The target is a carboxypeptidase-like regulatory domain-containing protein from Bacteroidota.

Target sequence: MSTFFSLYKFALYFAMLFNAGAATEASGLITDGKSKEPLSNVYVYTVKAEEETLSNDKGNFKLLSWQALPVTIVFEKNGYKSKRISLKQDEKNIRVLLEPN

Starting nanobody, numbered sequentially along the chain: QVQLVESGGGLVQAGGSLRLACIASGRTVGLLRMAWFRQAPGKEREFVAAISLRRDRTYYGESVKGRFTISRDNAKNTVYLQMNRLKPEDTAVYFCAAAGPTEGRLSDEEGYDFWGQGTQVTVSS

The predicted pose of the binder on its target:
């Protein structure tokens, strides 16, 4: 009895560690594709989950995803064409150029 | 500084409905991540519902999905939780929560900087 309960709890704990262990980071700079000016308040989100952020006033963003890779990330701002990227691993220093409409 | 005030809690019979409101001041709700959490006696606080920064994308805890609806009215600076088909298991203090733009999941309570005082919802059988 006790041994079976211990193994069961260990297996559940181990499974939780796999699921809780790693977020994948997407971070970088978002600019206007023509002017190269930093773009603030760009909405950055994953298509299939509750993961989102906004770019800051220097155009920087950081998004974390706990989804299985690859993850589709969408960039949206009024006055610009939306953009999608596929996140396949940690990516820091992403350069995102948004094209004006 | 953001201040959140919940209202609309009370006693209701099982199968009934309530609508909670969370009025924000100090910053517009259109620039905030907004969520509802609840805490029943003797239990950890649990995620109920969240609404995204943009496009009013909504997310729900499994126990309330299909029964509860979160919505935002930017003109009134208010977020609502419509609770239908209430069960005794929904009895809890309901908290409104808000954060500025941050990374992470809308369901993670650690991602919210501002919290209301809570409003009691009691569902009798």
């Amino acid at each position: 009895m006790s041994t079976f309960f211990s193994l069961y709890k260990f297996a559940l704990y181990f499974a939780m560690l796999f699921n809780a262990g790693a977020a994948t980071e997407a971070s970088g700079l978002i600019t206007d594709g023509k002017s190269k000016e930093p773009l603030s308040n760009v909405y950055v989100y994953t298509v299939k989950a509750e993961e989102e952020t906004l770019s800051n006033d220097k155009g920087n963003f950081k998004l974390l995803s706990w989804q299985a890779l690859p993850v589709t990330i969408v960039f949206e701002k009024n006055g610009y064409k939306s953009k999608r990227i596929s996140l396949k691993q940690d990516e820091k220093n992403i350069r995102v150029l948004l094209e004006p409409n | 500084q953001v201040q959140l005030v919940e209202s609309g809690g009370g006693l209701v019979q099982a199968g009934g409905s309530l609508r909670l409101a969370c009025i924000a001041s100090g910053r517009t709700v259109g620039l905030l991540r907004m969520a509802w959490f609840r805490q029943a006696p003797g239990k950890e606080r649990e995620f109920v519902a969240a609404i995204s920064l943009r496009r009013d994308r909504t997310y729900y805890g499994e126990s309330v999905k299909g029964r509860f609806t979160i919505s935002r009215d930017n003109a009134k600076n208010t977020v609502y939780l419509q609770m239908n088909r209430l069960k005794p298991e929904d009895t809890a203090v309901y908290f409104c929560a808000a954060a500025g733009p941050t990374e992470g999941r809308l369901s993670d309570e650690e991602g919210y900087d501002f919290w209301g005082q809570g409003t009691q919802v009691t569902v009798s059988s």

All structures and binding effects here are computed predictions, not measurements.

## Step 1: Two arginines to leucine

Q: In the binder's CDR2 loop, Arg57 rests on target Tyr45 and hydrogen-bonds to the backbone of Thr46 and Ala49. In CDR3, Arg105 touches target Glu50 and Trp66. What does p.Arg57Leu/p.Arg105Leu do?

A: It scores below the starting design, which remains the parent. No reliable pose emerges. Leucine cannot make arginine's side-chain hydrogen bonds, though either change could be responsible.

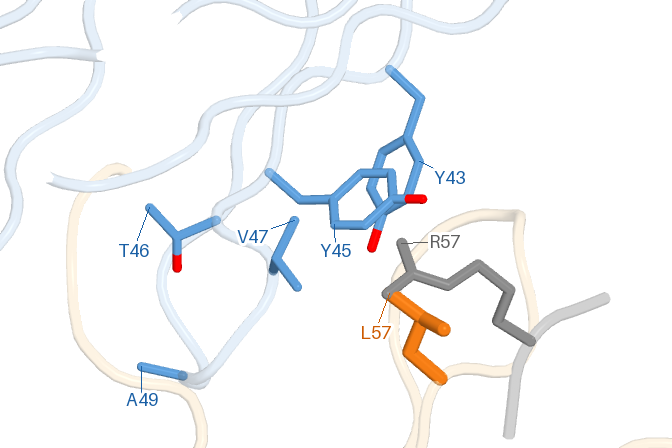
Binder p.Arg57Leu near target Tyr45, Thr46 and Ala49, with the old side chain gray, the new one orange and target residues blue. Dashes in these pictures mark polar contacts in a single prediction; the discussion ignores those that don't recur across predictions.

## Step 2: Removing a hydroxyl

Q: Binder Tyr59, in CDR2, lies against target Ala49 and Glu50 and hydrogen-bonds to the Ala49 backbone. How does p.Tyr59Phe fare?

A: It scores above the parent and is kept. The ring retains its packing without the hydrogen bond. Binder Arg33 gains a salt bridge to target Glu52 and binder Arg105 reaches target Glu51, while binder Leu106 loses a backbone bond to target Glu50. A plain ring may let neighboring residues settle more favorably.

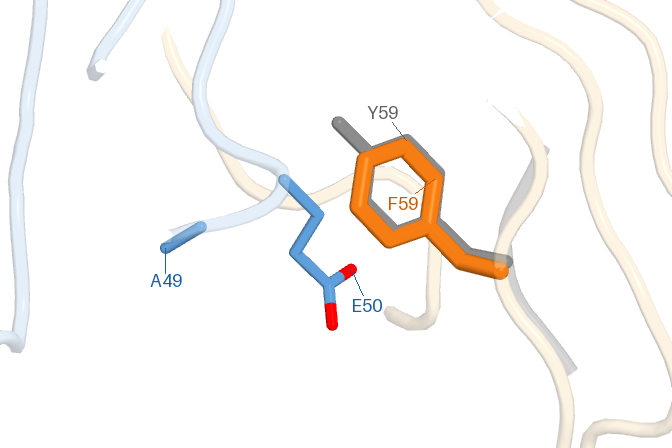
Binder p.Tyr59Phe beside target Ala49 and Glu50.

## Step 3: Proline and methionine in CDR2

Q: Binder Leu53 touches target Glu52 and Leu54, its backbone hydrogen-bonding to Glu52. Binder Arg57 now also bonds to target Tyr43. What follows from p.Leu53Pro/p.Arg57Met?

A: The pair scores far below the parent, with no dependable pose. Proline lacks a backbone NH and methionine lacks arginine's donors, so lost hydrogen bonds are a plausible cause.

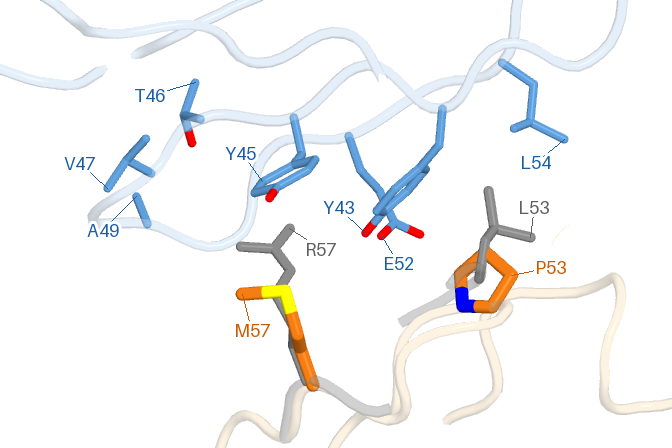
Binder p.Leu53Pro/p.Arg57Met laid onto the parent's pose, near target Tyr43, Tyr45, Glu52 and Leu54.

## Step 4: Two aromatic rings

Q: Binder Arg54, in CDR2, leans on target Tyr43 and Leu54. Binder Glu103, in CDR3, touches target Lys62 and Leu64 and shares a backbone hydrogen bond with the latter. What about p.Arg54Tyr/p.Glu103Phe?

A: This scores below the parent. Tyr54 meets target Tyr43 and Glu76, while Phe103 keeps the packing but not the backbone bond. Binder Arg33 and Leu53 lose their salt bridge and packing, respectively, with target Glu52, which may contribute.

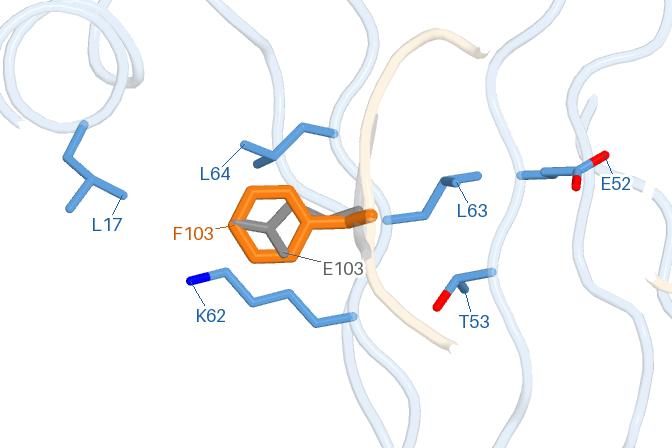
Binder p.Glu103Phe near target Lys62 and Leu64, with the parent laid onto the new pose.

## Step 5: Tryptophan and leucine

Q: Binder Arg54 contacts target Tyr43 and Leu54, while Ser107 in CDR3 hydrogen-bonds to target Glu50 through backbone and side chain. Where does p.Arg54Trp/p.Ser107Leu land?

A: It scores far below the parent, and its placement is uncertain. Losing the serine hydroxyl could matter, as could added bulk at either site.

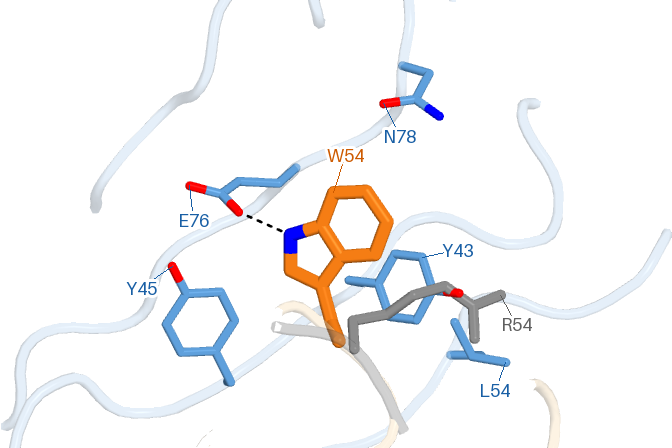
Binder p.Arg54Trp near target Tyr43, Leu54 and Glu76.

## Step 6: Positions 34 and 111

Q: Neither Met34 in the binder's CDR1 nor Gly111 in CDR3 steadily touches the target. What happens with p.Met34Ala/p.Gly111Trp?

A: The design scores above the parent, and both changes carry forward. Trp111 settles against target Leu64 and Trp66, while Ala34 makes no steady contact. Binder Glu103 gains a backbone bond to target Thr53, and binder Leu53 leaves target Leu54. Covering a hydrophobic patch is the likely benefit, but neither change is tested alone.

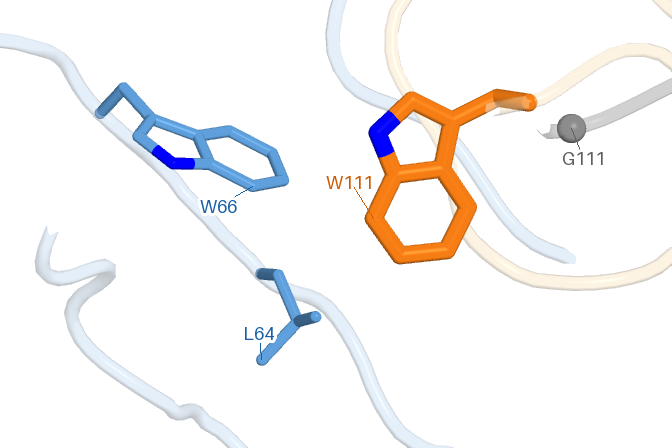
Binder p.Gly111Trp beside target Leu64 and Trp66.

## Step 7: Positions 55 and 59

Q: Binder Arg55, in CDR2, touches target Tyr43, hydrogen-bonds to Tyr45 and forms a salt bridge with Glu76. Binder Phe59 rests on target Ala49 and Glu50. How does p.Arg55Ile/p.Phe59Tyr compare?

A: Together they score far below the parent. Ile55 touches both target tyrosines but loses the polar links. Tyr59 trades packing on target Ala49 for a hydrogen bond, and binder Leu53 releases target Glu52. Either change might explain the drop.

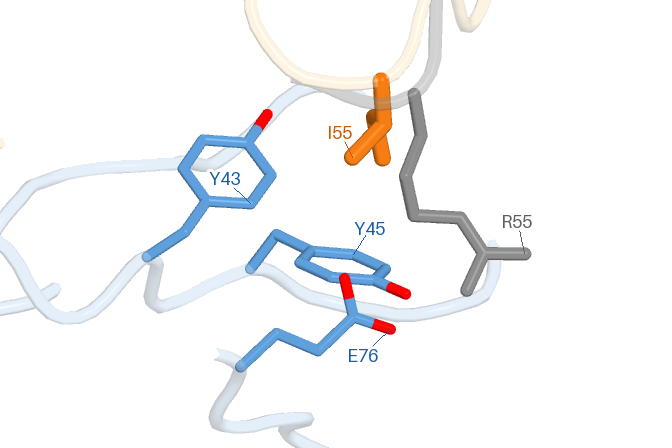
Binder p.Arg55Ile near target Tyr43, Tyr45 and Glu76, with the parent laid onto the new pose.

## Step 8: Tyrosine alone

Q: With binder Phe59 sitting against target Ala49 and Glu50, what does p.Phe59Tyr do by itself?

A: It scores far below the parent. Tyr59 keeps only target Glu50, and binder Glu103 loses its bond to target Thr53. Tyrosine also trails in step 2, where it makes a hydrogen bond, so the hydroxyl seems unwelcome whether bonded or not.

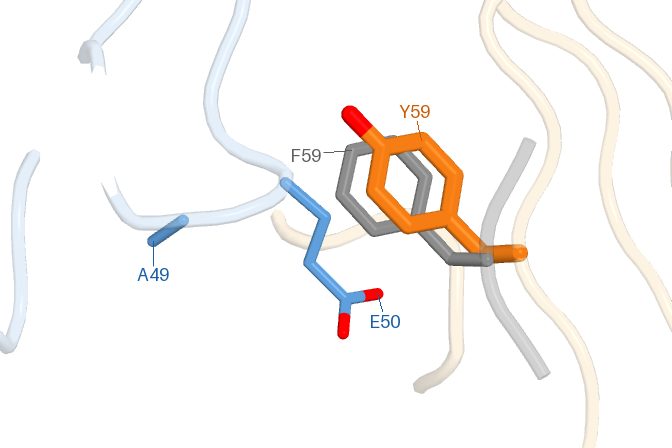
Binder p.Phe59Tyr beside target Ala49 and Glu50.

## Step 9: Isoleucine alone

Q: Binder Arg55 engages target Tyr43, Tyr45 and Glu76. What about p.Arg55Ile on its own?

A: The result scores below the parent. Ile55 retains the tyrosine packing without the hydrogen bond or salt bridge. Binder Leu32 gains target Glu52, Thr53 and Leu54, while binder Leu53 and Arg57 lose bonds to target Glu52 and Tyr43. In this parent, the new packing apparently cannot repay the polar losses.

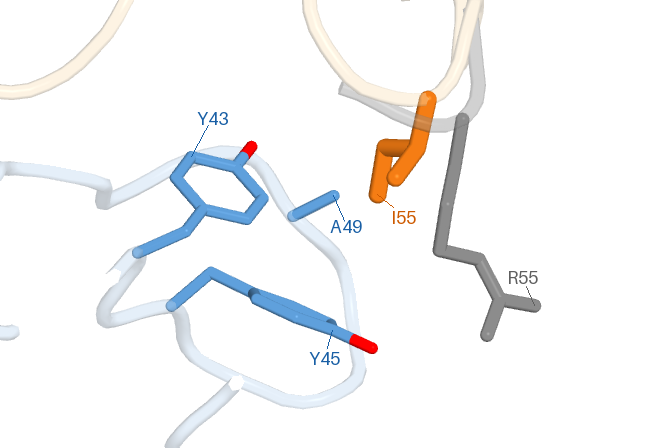
Binder p.Arg55Ile near target Tyr43, Tyr45 and Ala49, with the parent laid onto the new pose.

## Step 10: Positions 54 and 59

Q: Binder Arg54 spans target Tyr43 and Leu54, and binder Phe59 covers target Ala49 and Glu50. How does p.Arg54Ile/p.Phe59Tyr do?

A: It scores far below the parent. Ile54 reaches only target Tyr43, Tyr59 keeps both partners, and binder Leu53 parts from target Glu52. Tyr59 alone causes a large drop, so isoleucine's share is unclear.

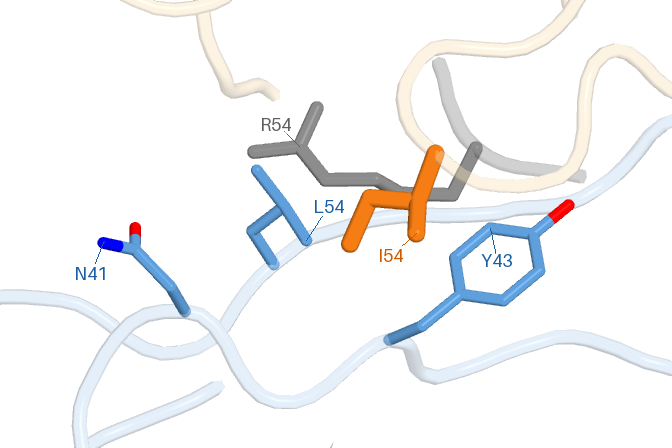
Binder p.Arg54Ile near target Asn41, Tyr43 and Leu54.

## Step 11: Neighbors in CDR3

Q: Binder Pro101 rests on target Leu54, and binder Thr102 only grazes target Glu52 and Thr53. What comes of p.Pro101Ile/p.Thr102His?

A: The variant scores below the parent. Both new residues keep much the same contacts, and binder Leu53 replaces Arg54 against target Leu54. The contacts offer no clear explanation.

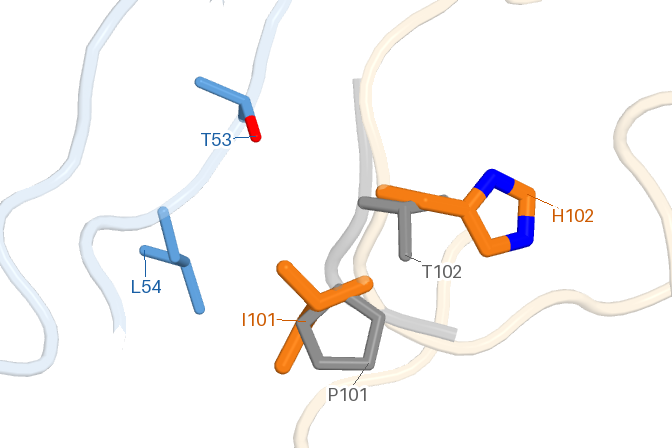
Binder p.Pro101Ile/p.Thr102His beside target Thr53 and Leu54.

## Step 12: Two glutamates

Q: Binder Thr102 brushes target Glu52 and Thr53. Leu106, also in CDR3, lies against target Glu50 and Glu52, its backbone bonding to Glu50. What does p.Thr102Glu/p.Leu106Glu bring?

A: It scores far below the parent and yields no trustworthy pose. The target's glutamates probably repel the added negative charges.

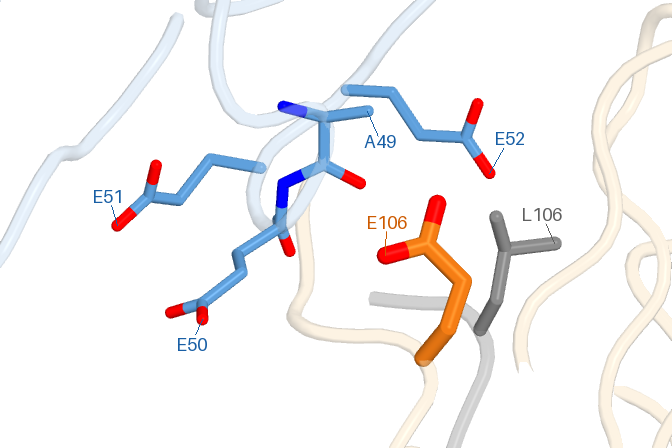
Binder p.Leu106Glu near target Glu50, Glu51 and Glu52.

## Step 13: Two charges removed

Q: Binder Arg55 contacts target Tyr43, Tyr45 and Glu76. Binder Glu103 contacts target Thr53 and Leu64 and forms a salt bridge with Lys62. What happens with p.Arg55Ile/p.Glu103Ala?

A: This pair scores far above the parent and replaces it. The pose shifts: Ile55 lies on target Tyr45 and Ala49, and Ala103 bonds backbone to backbone with target Glu52. Binder Leu32 gains target Tyr43, Glu52 and Thr53, while binder Leu53 and Arg54 release target Glu52 and Leu54, respectively.

Ile55 alone scores below the same parent, so adding Ala103 makes the difference in this setting, perhaps by letting CDR3 approach the target strand. Whether alanine helps without Ile55 is untested.

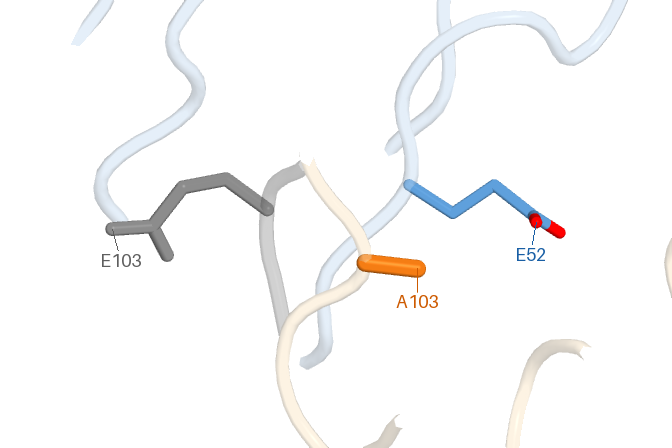
Binder p.Glu103Ala beside target Glu52, with the previous parent laid onto the new pose.

## Step 14: Positions 30 and 54

Q: Binder Gly30, in CDR1, skims target Leu54, and binder Arg54 now touches only target Tyr43. How does p.Gly30Phe/p.Arg54Leu fare?

A: It scores far below the new parent. Phe30 finds no steady partner, while Leu54 stays on target Tyr43. Binder Ile55 loses target Ala49 and binder Arg57 loses target Lys48, suggesting that CDR2 sits less well.

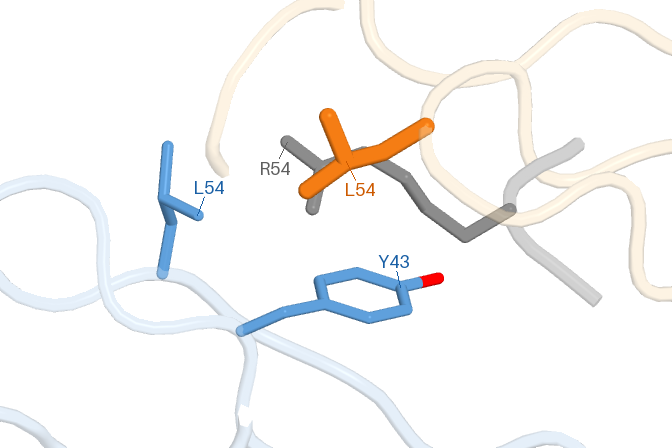
Binder p.Arg54Leu near target Tyr43 and Leu54.

## Step 15: Arginine to lysine

Q: Binder Arg33, in CDR1, forms a salt bridge with target Glu52 and hydrogen-bonds to the Glu50 backbone. What does p.Arg33Lys do?

A: Despite keeping the charge, it scores far below the parent. Lys33 scarcely reaches target Glu52, and binder Arg57 and Pro101 lose bonds to target Lys48 and Thr53. Arginine's longer, forked side chain probably holds both partners in a way lysine cannot.

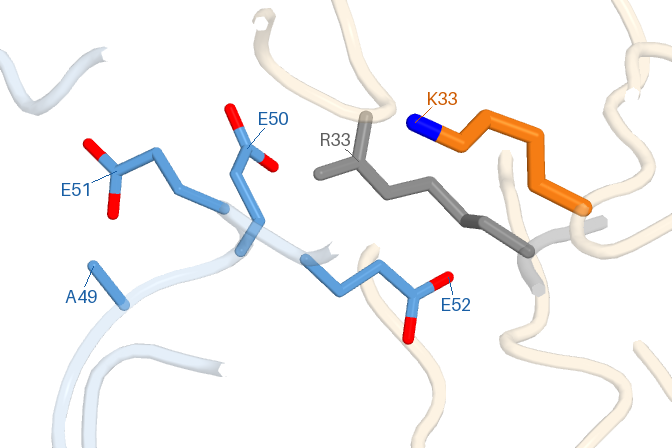
Binder p.Arg33Lys near target Glu50 and Glu52.

## Step 16: Valine and methionine

Q: Binder Leu32, in CDR1, nestles among target Tyr43, Glu52, Thr53 and Leu54, and binder Arg105 lies on target Trp66. What about p.Leu32Val/p.Arg105Met?

A: The design scores far below the parent, without a settled pose. Valine may be too short, or the target tryptophan may prefer a positively charged neighbor.

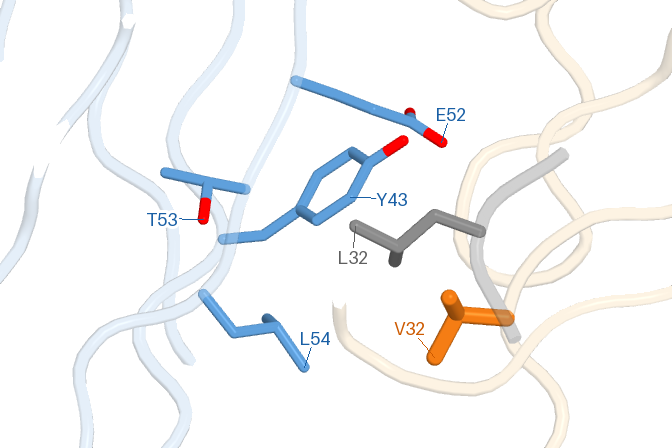
Binder p.Leu32Val among target Tyr43, Glu52, Thr53 and Leu54.

## Step 17: Glutamine and lysine

Q: Binder Leu32 occupies that same patch by target Tyr43 and Leu54. Binder Arg57 touches target Lys48 and Ala49, bonding to the Lys48 backbone. Where does p.Leu32Gln/p.Arg57Lys land?

A: It scores far below the parent, and its pose is unresolved. Polar glutamine may suit the patch poorly, or lysine may miss the backbone bond.

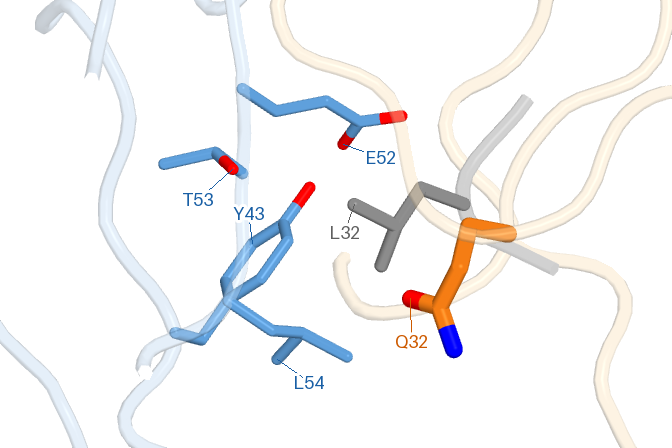
Binder p.Leu32Gln among target Tyr43, Glu52, Thr53 and Leu54.

## What the predictions favor

The best design comes from step 13. It carries p.Met34Ala/p.Arg55Ile/p.Tyr59Phe/p.Glu103Ala/p.Gly111Trp and scores far above the start, with a confidently predicted interface.

Final sequence: QVQLVESGGGLVQAGGSLRLACIASGRTVGLLRAAWFRQAPGKEREFVAAISLRIDRTFYGESVKGRFTISRDNAKNTVYLQMNRLKPEDTAVYFCAAAGPTAGRLSDEEWYDFWGQGTQVTVSS

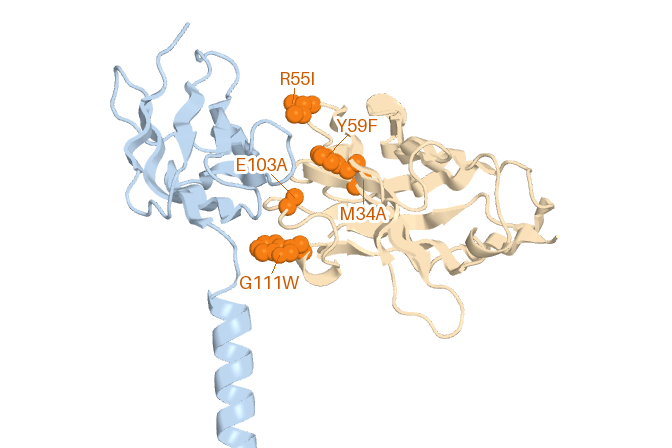
The final complex, with the target pale blue, the binder pale orange and side chains that differ from the start as orange spheres.

The predictions favor a binder built around the target's stretch from Glu50 to Leu54. Binder Arg33 pairs with target Glu52, binder residues 101 to 103 hydrogen-bond along the strand, and binder Leu32 packs alongside. A small Ala103 is favored together with Ile55.

Around this center, the models prefer a plain phenylalanine ring at binder position 59 against target Ala49 and Glu50. They also place binder Arg57 on the backbone of the target's Lys48 loop, Trp111 over target Leu64 and Trp66, and Arg105 beside target Trp66. Single changes support Arg33 and Phe59, while evidence for the others comes from pairs.

The clearest things to avoid in the binder are lysine at 33 and tyrosine at 59. Paired changes also argue against acidic side chains facing the target's glutamates, proline at 53, and the replacements tried for Leu32, Arg54, Arg57 and Arg105.